# Fitting a Small Helical Binder to a Methionine-Rich Face of Peroxiredoxin

The target is peroxiredoxin from Marinobacter; the sequence shown may be one domain of it.

Target sequence: MLVILSSDSLQTQGMAMVLSNTMAQQGAKVNVLLCDKAGDLALKSYEAPALKPKDVTPGQMLRGLLKNGGEAKVCALYLPNSDYGKDDLIDGVGVAMPPEMAGQMLNPKMRTFTF

Starting binder, a minibinder of 74 residues: DNDFIADFPPDVQDVIKALASVMIKGDEISEEEQREIRKKFAKAYNRAEKEGDETAIRFLEAMAEFFEKMMDQS

Predicted starting complex, target first:
Amino acid sequence: MLVILSSDSLQTQGMAMVLSNTMAQQGAKVNVLLCDKAGDLALKSYEAPALKPKDVTPGQMLRGLLKNGGEAKVCALYLPNSDYGKDDLIDGVGVAMPPEMAGQMLNPKMRTFTF
Amino acid sequence: DNDFIADFPPDVQDVIKALASVMIKGDEISEEEQREIRKKFAKAYNRAEKEGDETAIRFLEAMAEFFEKMMDQS
């Protein structure tokens, strides 16, 4: 399944990551696409206030998802419109090119949720 | 270790797990399943309001909005 996260809201990012990790625990293969401000979650320099109740950031939850077999990529426009390069992304996070994104969005077997 | 929900109150955990199951299922859930999920939301809201648990209330509101959007898409 595909989770598209573009919100700059800490709480929305947290909800998306909580649900993504819970789906993974229930046996789903979760692919995360990070667009716009949400691409910051994948930065090595990422910082955010921790979320209650479990003193954890959305970025920490993303990293946990990757360790447990999830995948994450940033949108192709994220890096060119930022001060960052590919080396600033955490290991294991790639860049989603437009043909790949279109193929996933057109796949009827790929359930997609946006945040 | 993916225990990011363990510190949520048990009733909020039930809501999170139910929502994740609906997202995975891919088919329109039955009216009985929808009713059961709404009962889980009501239970969690009632406890959170009684205890003044504002963190849970805000999280439950966000999850309820997301759930209702999923139901409208079907």

The site poses a mixed chemical problem. Its center is greasy: Met15, Val18, Leu19 and Met23 on target helices, beside Phe113 and Phe115 on a strand. Around this patch lie polar and charged groups, among them Gln11, Gln25, Gln26, Lys52, Lys54 and Arg111. A binder must cover the first without leaving the second poorly matched. The starting design met the site with an N-terminal loop and two helices, helix 1 and helix 3. Every structure, contact and ranking below came from a model's prediction; nothing was measured in a laboratory.

In each trial, edits were made to the best design so far, called the template. An edited design replaced the template only if it ranked higher.

1. The first trial combined N2Q, A20N and R58G, and the result ranked lower than the template, which was kept. Binder Asn2, in the loop, had made a backbone hydrogen bond to target Gln25; Gln2 held no steady contact. On helix 1, Ala20 had rested against target Thr22 and Met23, and Asn20 still did. On helix 3, the backbone hydrogen bond from Arg58 to target Gln11 faded to a slight touch with Gly58. The two weakened hydrogen bonds may have contributed, but the trial cannot divide the loss among its three edits.

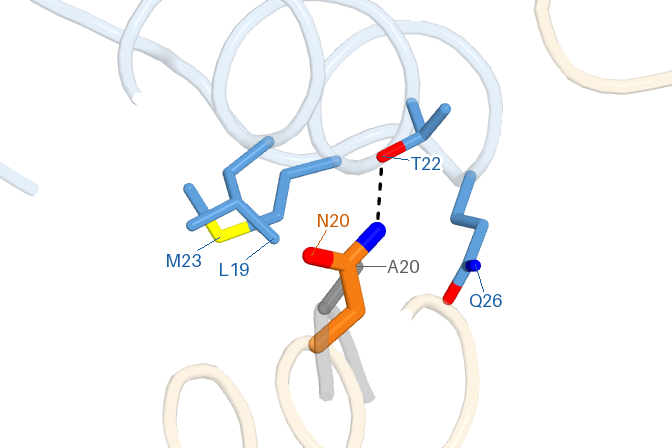
A20N on binder helix 1, with the old side chain gray, the new one orange and the target's Leu19, Thr22, Met23 and Gln26 blue. In every panel, a dashed line is a polar contact in that particular model; the description keeps to bonds found in a majority of the models.

2. Trial 2 made a single edit, F8Y, and predicted affinity was essentially unchanged, so the template stayed. Phe8 sat in the binder's loop against target Pro53, and Tyr8 kept that contact. Neighboring binder Asp7 lost its contact with target Lys54, at no visible cost. Tyrosine is phenylalanine plus a hydroxyl group, so the aromatic ring that meets the proline was probably what mattered here, and both residues supply it.

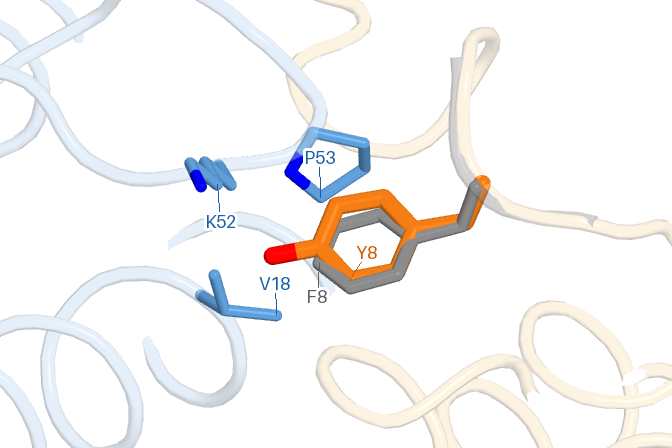
F8Y in the binder's loop, shown with the target's Val18, Lys52 and Pro53.

3. The edit in trial 3 was I24V, on helix 1. It ranked level with the template, which was retained. Ile24 had lain against target Met23, Gln26 and Ala28. Val24 kept Met23 and Ala28, gave up Gln26 and reached target Met1 instead. Valine is only one carbon smaller than isoleucine and just as greasy, which plausibly explains why the change went almost unnoticed.

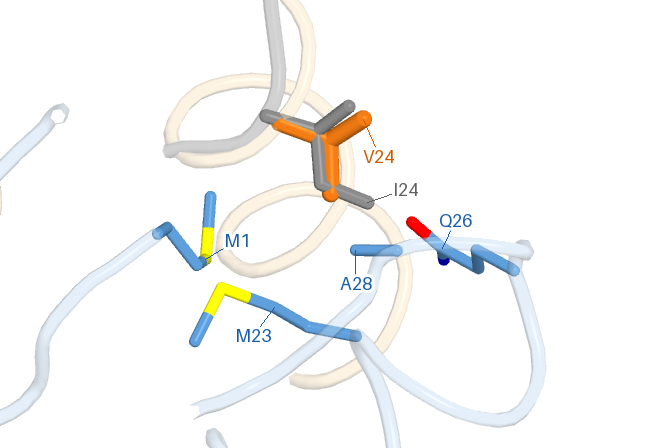
I24V on binder helix 1, shown with the target's Met1, Met23, Gln26 and Ala28.

4. F4M, L19Y and A20S were tested together in trial 4, and the combination was expected to reduce affinity; the template was not replaced. Loop residue Phe4 had touched target Asn21, Val56, Met61 and Gly64, whereas Met4 kept only Asn21 and Met61. On helix 1, binder Leu19 had rested against the target's own Leu19, a contact that became marginal with Tyr19. Ser20 preserved Ala20's contacts with target Thr22 and Met23. A new backbone hydrogen bond from binder Asp1 to target Gln25 did not make up the difference. The shrunken contacts at positions 4 and 19 are the likelier causes, though neither was tested alone.

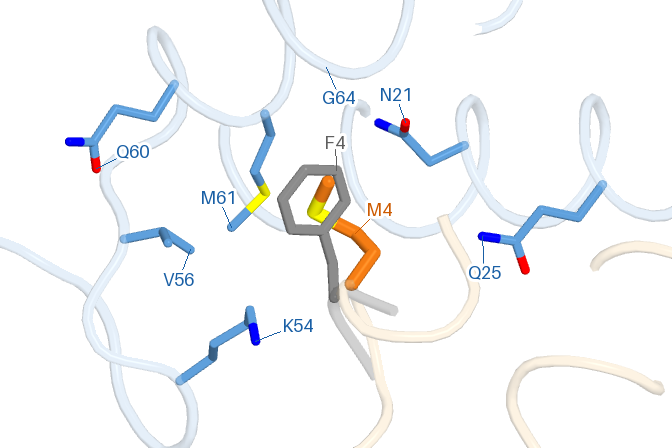
F4M in the binder's loop, shown with the target's Asn21, Gln25, Lys54, Val56, Gln60, Met61 and Gly64.

5. Trial 5 carried three loop edits, N2Q, F4N and F8M, and it ranked lower than the template, which remained in place. This time Gln2 kept the backbone hydrogen bond to target Gln25, and Met8 still met target Pro53. The visible change was at position 4, where Asn4 held target Asn21 but lost Val56, Met61 and Gly64. A small polar side chain is a poor substitute for a large aromatic one beside such greasy neighbors, so F4N is a reasonable suspect, but the trial does not isolate it.

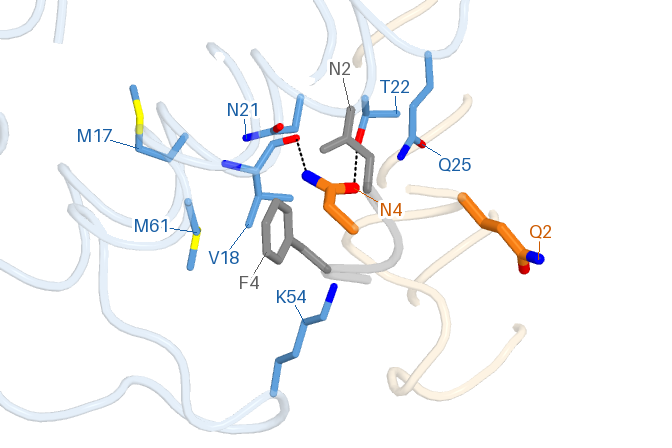
N2Q and F4N in the binder's loop, shown with the target's Met17, Val18, Asn21, Thr22, Gln25, Lys54 and Met61.

6. A single edit on helix 1, M23Y, made up trial 6. Predicted affinity decreased sharply, and the template stood. Binder Met23 had been central to the interface, resting against target Leu19, Met23 and Phe113 while its backbone hydrogen-bonded to target Arg111. The model could not place Tyr23 with any certainty, so its contacts cannot be described. One inference is that the bulky, rigid ring did not suit a place that a slim, flexible methionine had filled.

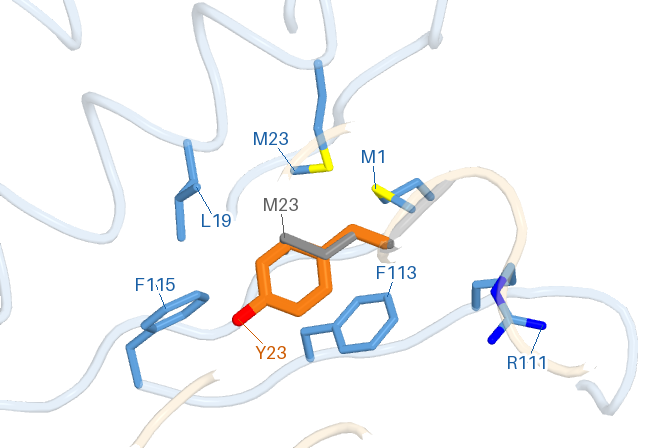
M23Y on binder helix 1, shown with the target's Met1, Leu19, Met23, Arg111, Phe113 and Phe115.

7. Trial 7 returned to position 24 with I24F, which ranked lower; the template was kept. Phe24 retained all of Ile24's partners, target Met23, Gln26 and Ala28, and added Gly27. More contact did not bring a better ranking, and the contacts alone do not say why. The larger ring may simply have fitted less comfortably than the branched side chains of isoleucine and valine.

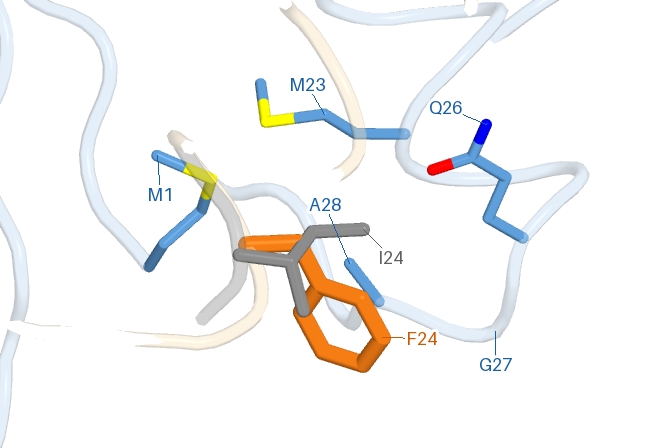
I24F on binder helix 1, shown with the target's Met1, Met23, Gln26, Gly27 and Ala28.

8. In trial 8, F8Y, V22A and F66Q were combined, with no appreciable change in rank, so the template carried on. Tyr8 again met target Pro53, and position 22, on helix 1, had no steady target contact before or after. The substantial change was on helix 3: Phe66 had covered target Leu19, Phe113 and Phe115, while Gln66 touched Met15 and Phe115. Meanwhile the side chain of binder Lys69 gained a hydrogen bond to the backbone of target Thr114, and binder Ile24 lost Gln26. The new hydrogen bond may have offset some of the lost greasy contact, but the balance is uncertain.

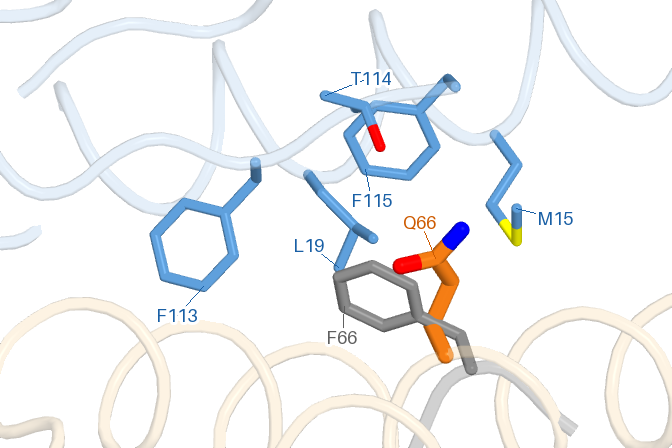
F66Q on binder helix 3, shown with the target's Met15, Leu19, Phe113, Thr114 and Phe115.

9. Trial 9 made one edit on helix 3, A62L. Its predicted affinity increased, and the design with Leu62 became the new template. Ala62 had only grazed target Gln11 and Met15; Leu62 rested firmly against both. Alanine's short side chain probably left space here that leucine's larger, greasy one could use, particularly against Met15.

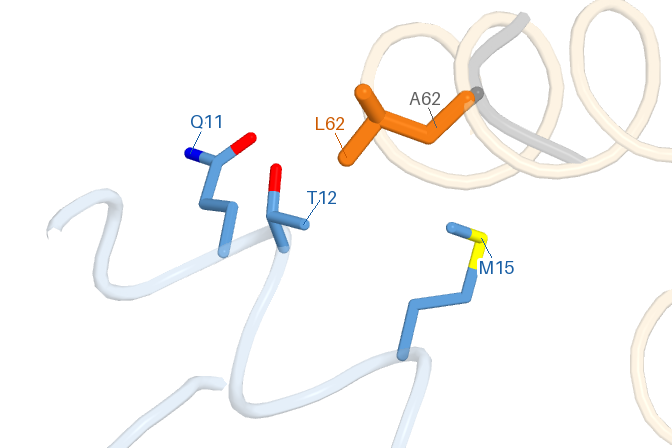
A62L on binder helix 3, shown with the target's Gln11, Thr12 and Met15.

10. M23G, I24V and F66I were introduced together into the Leu62 template in trial 10, and the design ranked far lower, leaving that template in force. Gly23 kept only faint touches with target Met1, Met23 and Phe113, and the backbone hydrogen bond to Arg111 was gone. Val24 held just target Met23. Ile66 kept Leu19 and Phe115 but lost Met15 and Phe113. Contacts also disappeared at binder Phe4, Thr55 and Phe59, while Gln73 gained target Phe113. Removing the whole side chain at position 23 probably opened a hole in the greasy center, although the trial does not separate that from the other edits.

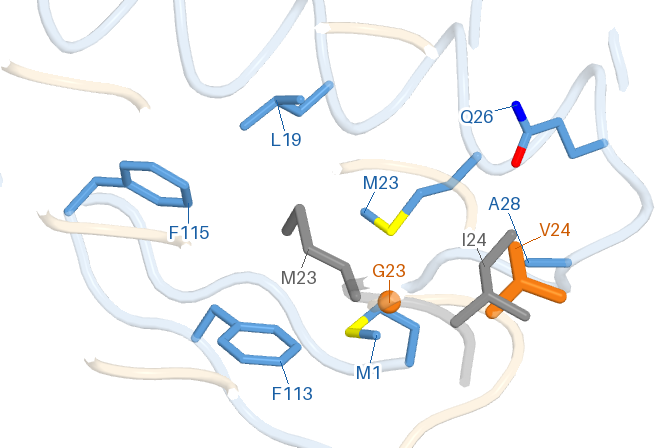
M23G and I24V on binder helix 1, shown with the target's Met1, Leu19, Met23, Gln26, Ala28, Phe113 and Phe115.

11. Trial 11 changed the new leucine to its isomer, L62I, and was expected to reduce affinity; the template kept Leu62. Ile62 touched the same target residues, Gln11 and Met15, so the list of contacts does not explain the drop. Both side chains have the same size and greasiness and differ in where they branch, which suggests that shape matters here.

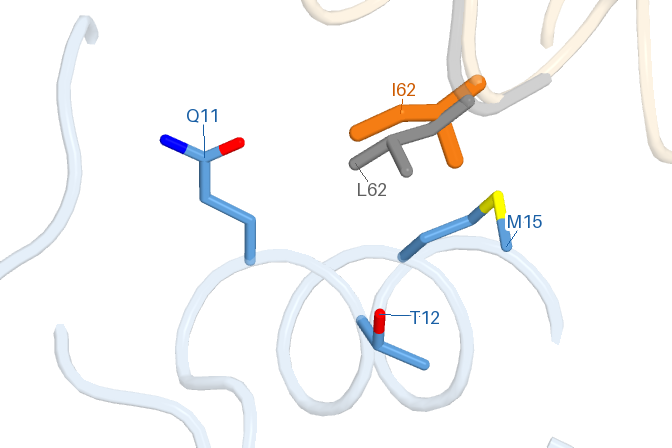
L62I on binder helix 3, shown with the target's Gln11, Thr12 and Met15.

12. The edits in trial 12 were F8Y, V22Q and M23Y. The design ranked far lower, and the template was unchanged. Tyr8 held target Pro53, and Gln22, like Val22, had no steady target contact. Tyr23 was placed this time: it touched target Leu19, Met23, Phe113 and Phe115 and kept the backbone hydrogen bond to Arg111. Elsewhere, Asp7 lost Lys54, Thr55 lost Lys52 and Phe59 lost Val18. The contacts at position 23 look sound, so they do not account for the result, but M23Y alone had also fared very badly.

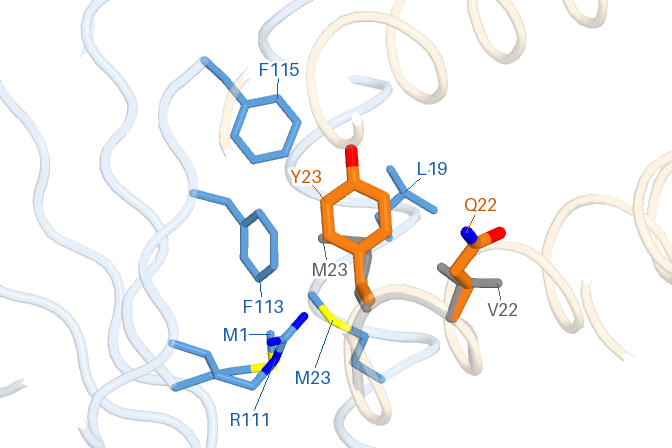
V22Q and M23Y on binder helix 1, shown with the target's Met1, Leu19, Met23, Arg111, Phe113 and Phe115.

13. In trial 13 the only edit was D7G, in the loop, and it left predicted affinity about where it was; the template stayed. Asp7 had sat against target Pro53 and Lys54 and formed a salt bridge with the lysine. Gly7 merely grazed both. Salt bridges at a protein surface often add little, because water also satisfies the charges, and that may be the case here.

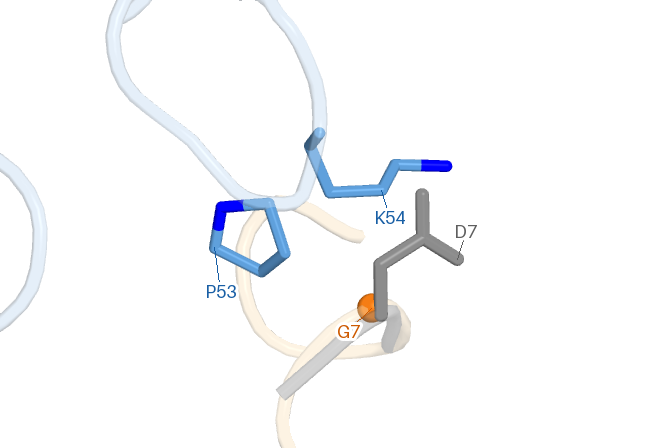
D7G in the binder's loop, shown with the target's Pro53 and Lys54.

14. Trial 14 joined L19V, R58E and L62I, and the outcome was a lower rank than the template, which was not displaced. Val19 still met target Leu19. Glu58 formed a hydrogen bond to target Gln11, where Arg58 had made no steady contact in this template. Ile62 again touched Gln11 and Met15. Binder Met63 gained target Leu19, while Phe59 lost Val18. L62I had ranked lower by itself, so it may account for some of the drop; the gained hydrogen bond was evidently not enough to reverse it.

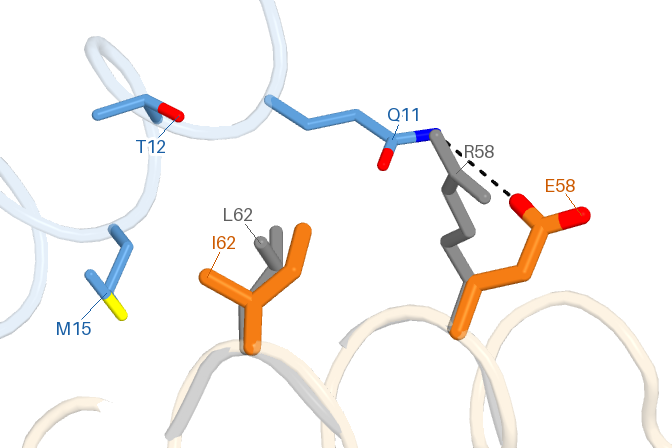
R58E and L62I on binder helix 3, shown with the target's Gln11, Thr12 and Met15.

15. I5L, A20R and K69R formed trial 15, and predicted affinity fell heavily; the template held. Before the edits, Ile5 grazed target Val18 and Thr22, Ala20 sat against Thr22 and Met23, and Lys69 lightly touched Thr114. None of the three new side chains could be placed reliably. Replacing small Ala20 with long, charged arginine beside target Met23 is the most disruptive change on paper, but the trial cannot single it out.

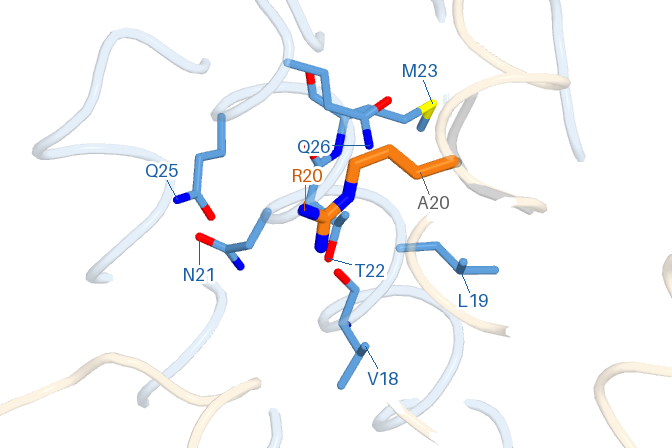
A20R laid onto the earlier design's pose, shown with the target's Val18, Leu19, Asn21, Thr22, Met23, Gln25 and Gln26.

16. For trial 16 the edit was L62F, and it ranked lower, so Leu62 remained in the template. Phe62 kept target Met15 but exchanged Gln11 for Thr12. Away from the edit, binder Ile24 lost Gln26 and Phe59 lost Val18. The aromatic ring may have been too bulky for a spot that leucine filled well.

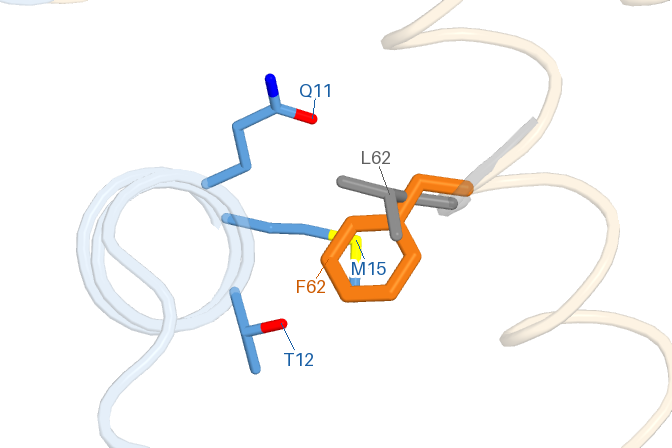
L62F on binder helix 3, shown with the target's Gln11, Thr12 and Met15.

17. Trial 17 repeated I24V, now with Leu62 present, and once more the rank barely moved; the template was retained. Val24 kept target Met23 but lost Gln26 and Ala28. In exchange, its backbone hydrogen-bonded to Arg111, and the side chain of binder Ser21 did so to Gln26. As before, valine seems close enough to isoleucine in size and greasiness to stand in for it.

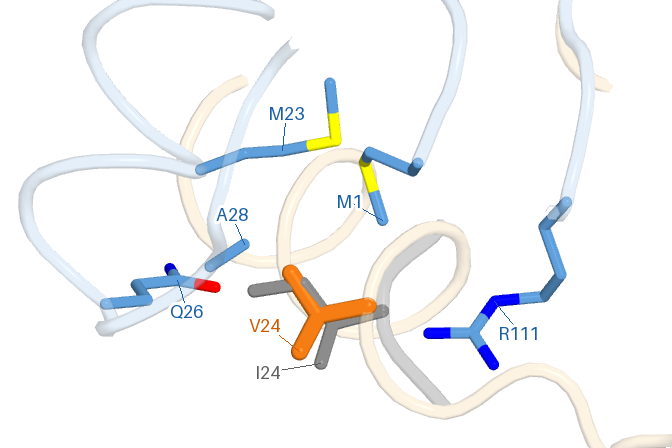
I24V on binder helix 1, shown with the target's Met1, Met23, Gln26, Ala28 and Arg111.

18. Trial 18 combined D1S, F8Y and T55E, and this design ranked higher, becoming the template. Ser1 brushed target Asn68, where Asp1 had no steady contact. Tyr8 held Pro53 as before. On helix 3, Glu55 stayed against target Lys52, as Thr55 had. A negative charge near that lysine is a plausible source of the gain, though no salt bridge was modelled and the three edits were not separated. F8Y alone had been neutral in the earlier template.

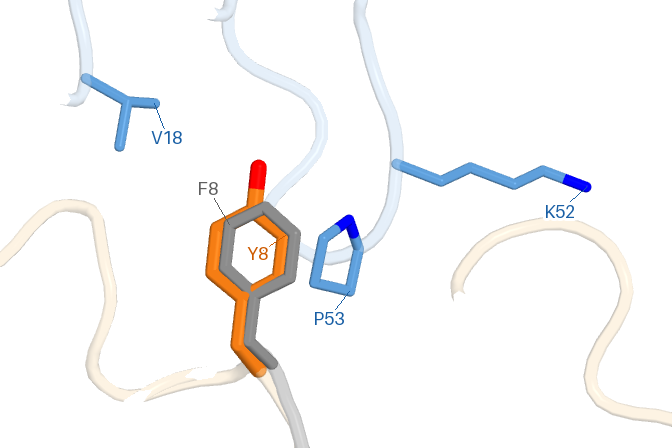
F8Y in the binder's loop, shown with the target's Val18, Lys52 and Pro53.

The design from trial 18 was the overall best, ranking far above the starting design. It carried D1S, F8Y, T55E and A62L, and its interface was predicted with confidence.

Final binder sequence: SNDFIADYPPDVQDVIKALASVMIKGDEISEEEQREIRKKFAKAYNRAEKEGDEEAIRFLELMAEFFEKMMDQS

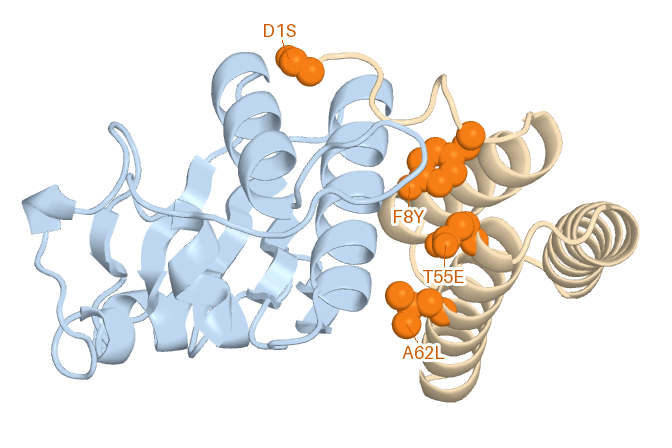
The whole final complex, with the target pale blue, the binder pale orange and the side chains that differ from the start as orange spheres.

What does this target want from a binder? The predictions favor a greasy core built from helices 1 and 3. Position 23 is the most sensitive: methionine suits target Leu19, Met23 and Phe113, tyrosine ranked far lower both times, and glycine did so in company. Position 62 calls for leucine against Gln11 and Met15; alanine, isoleucine and phenylalanine all did less well. Position 24 accepts isoleucine or valine, but not phenylalanine.

Other lessons are more tentative. Phe4 appears worth keeping, since methionine and asparagine there both lost contacts, always alongside other edits. Leu19 and the small Ala20 are also safer left alone, because every combination that changed them ranked lower. Phe66 gives broad greasy cover, yet glutamine was tolerated in one combination. At position 8, an aromatic residue against Pro53 is a sound choice, with tyrosine and phenylalanine nearly interchangeable.

At the charged rim, glutamate at position 55, near Lys52, is favored only as part of a successful set, and the salt bridge from Asp7 to Lys54 seems dispensable. The broader caution is that a longer list of contacts did not guarantee a better rank: at positions 23, 24 and 62, the size and shape of the side chain appeared to matter as much as the number of neighbors it touched.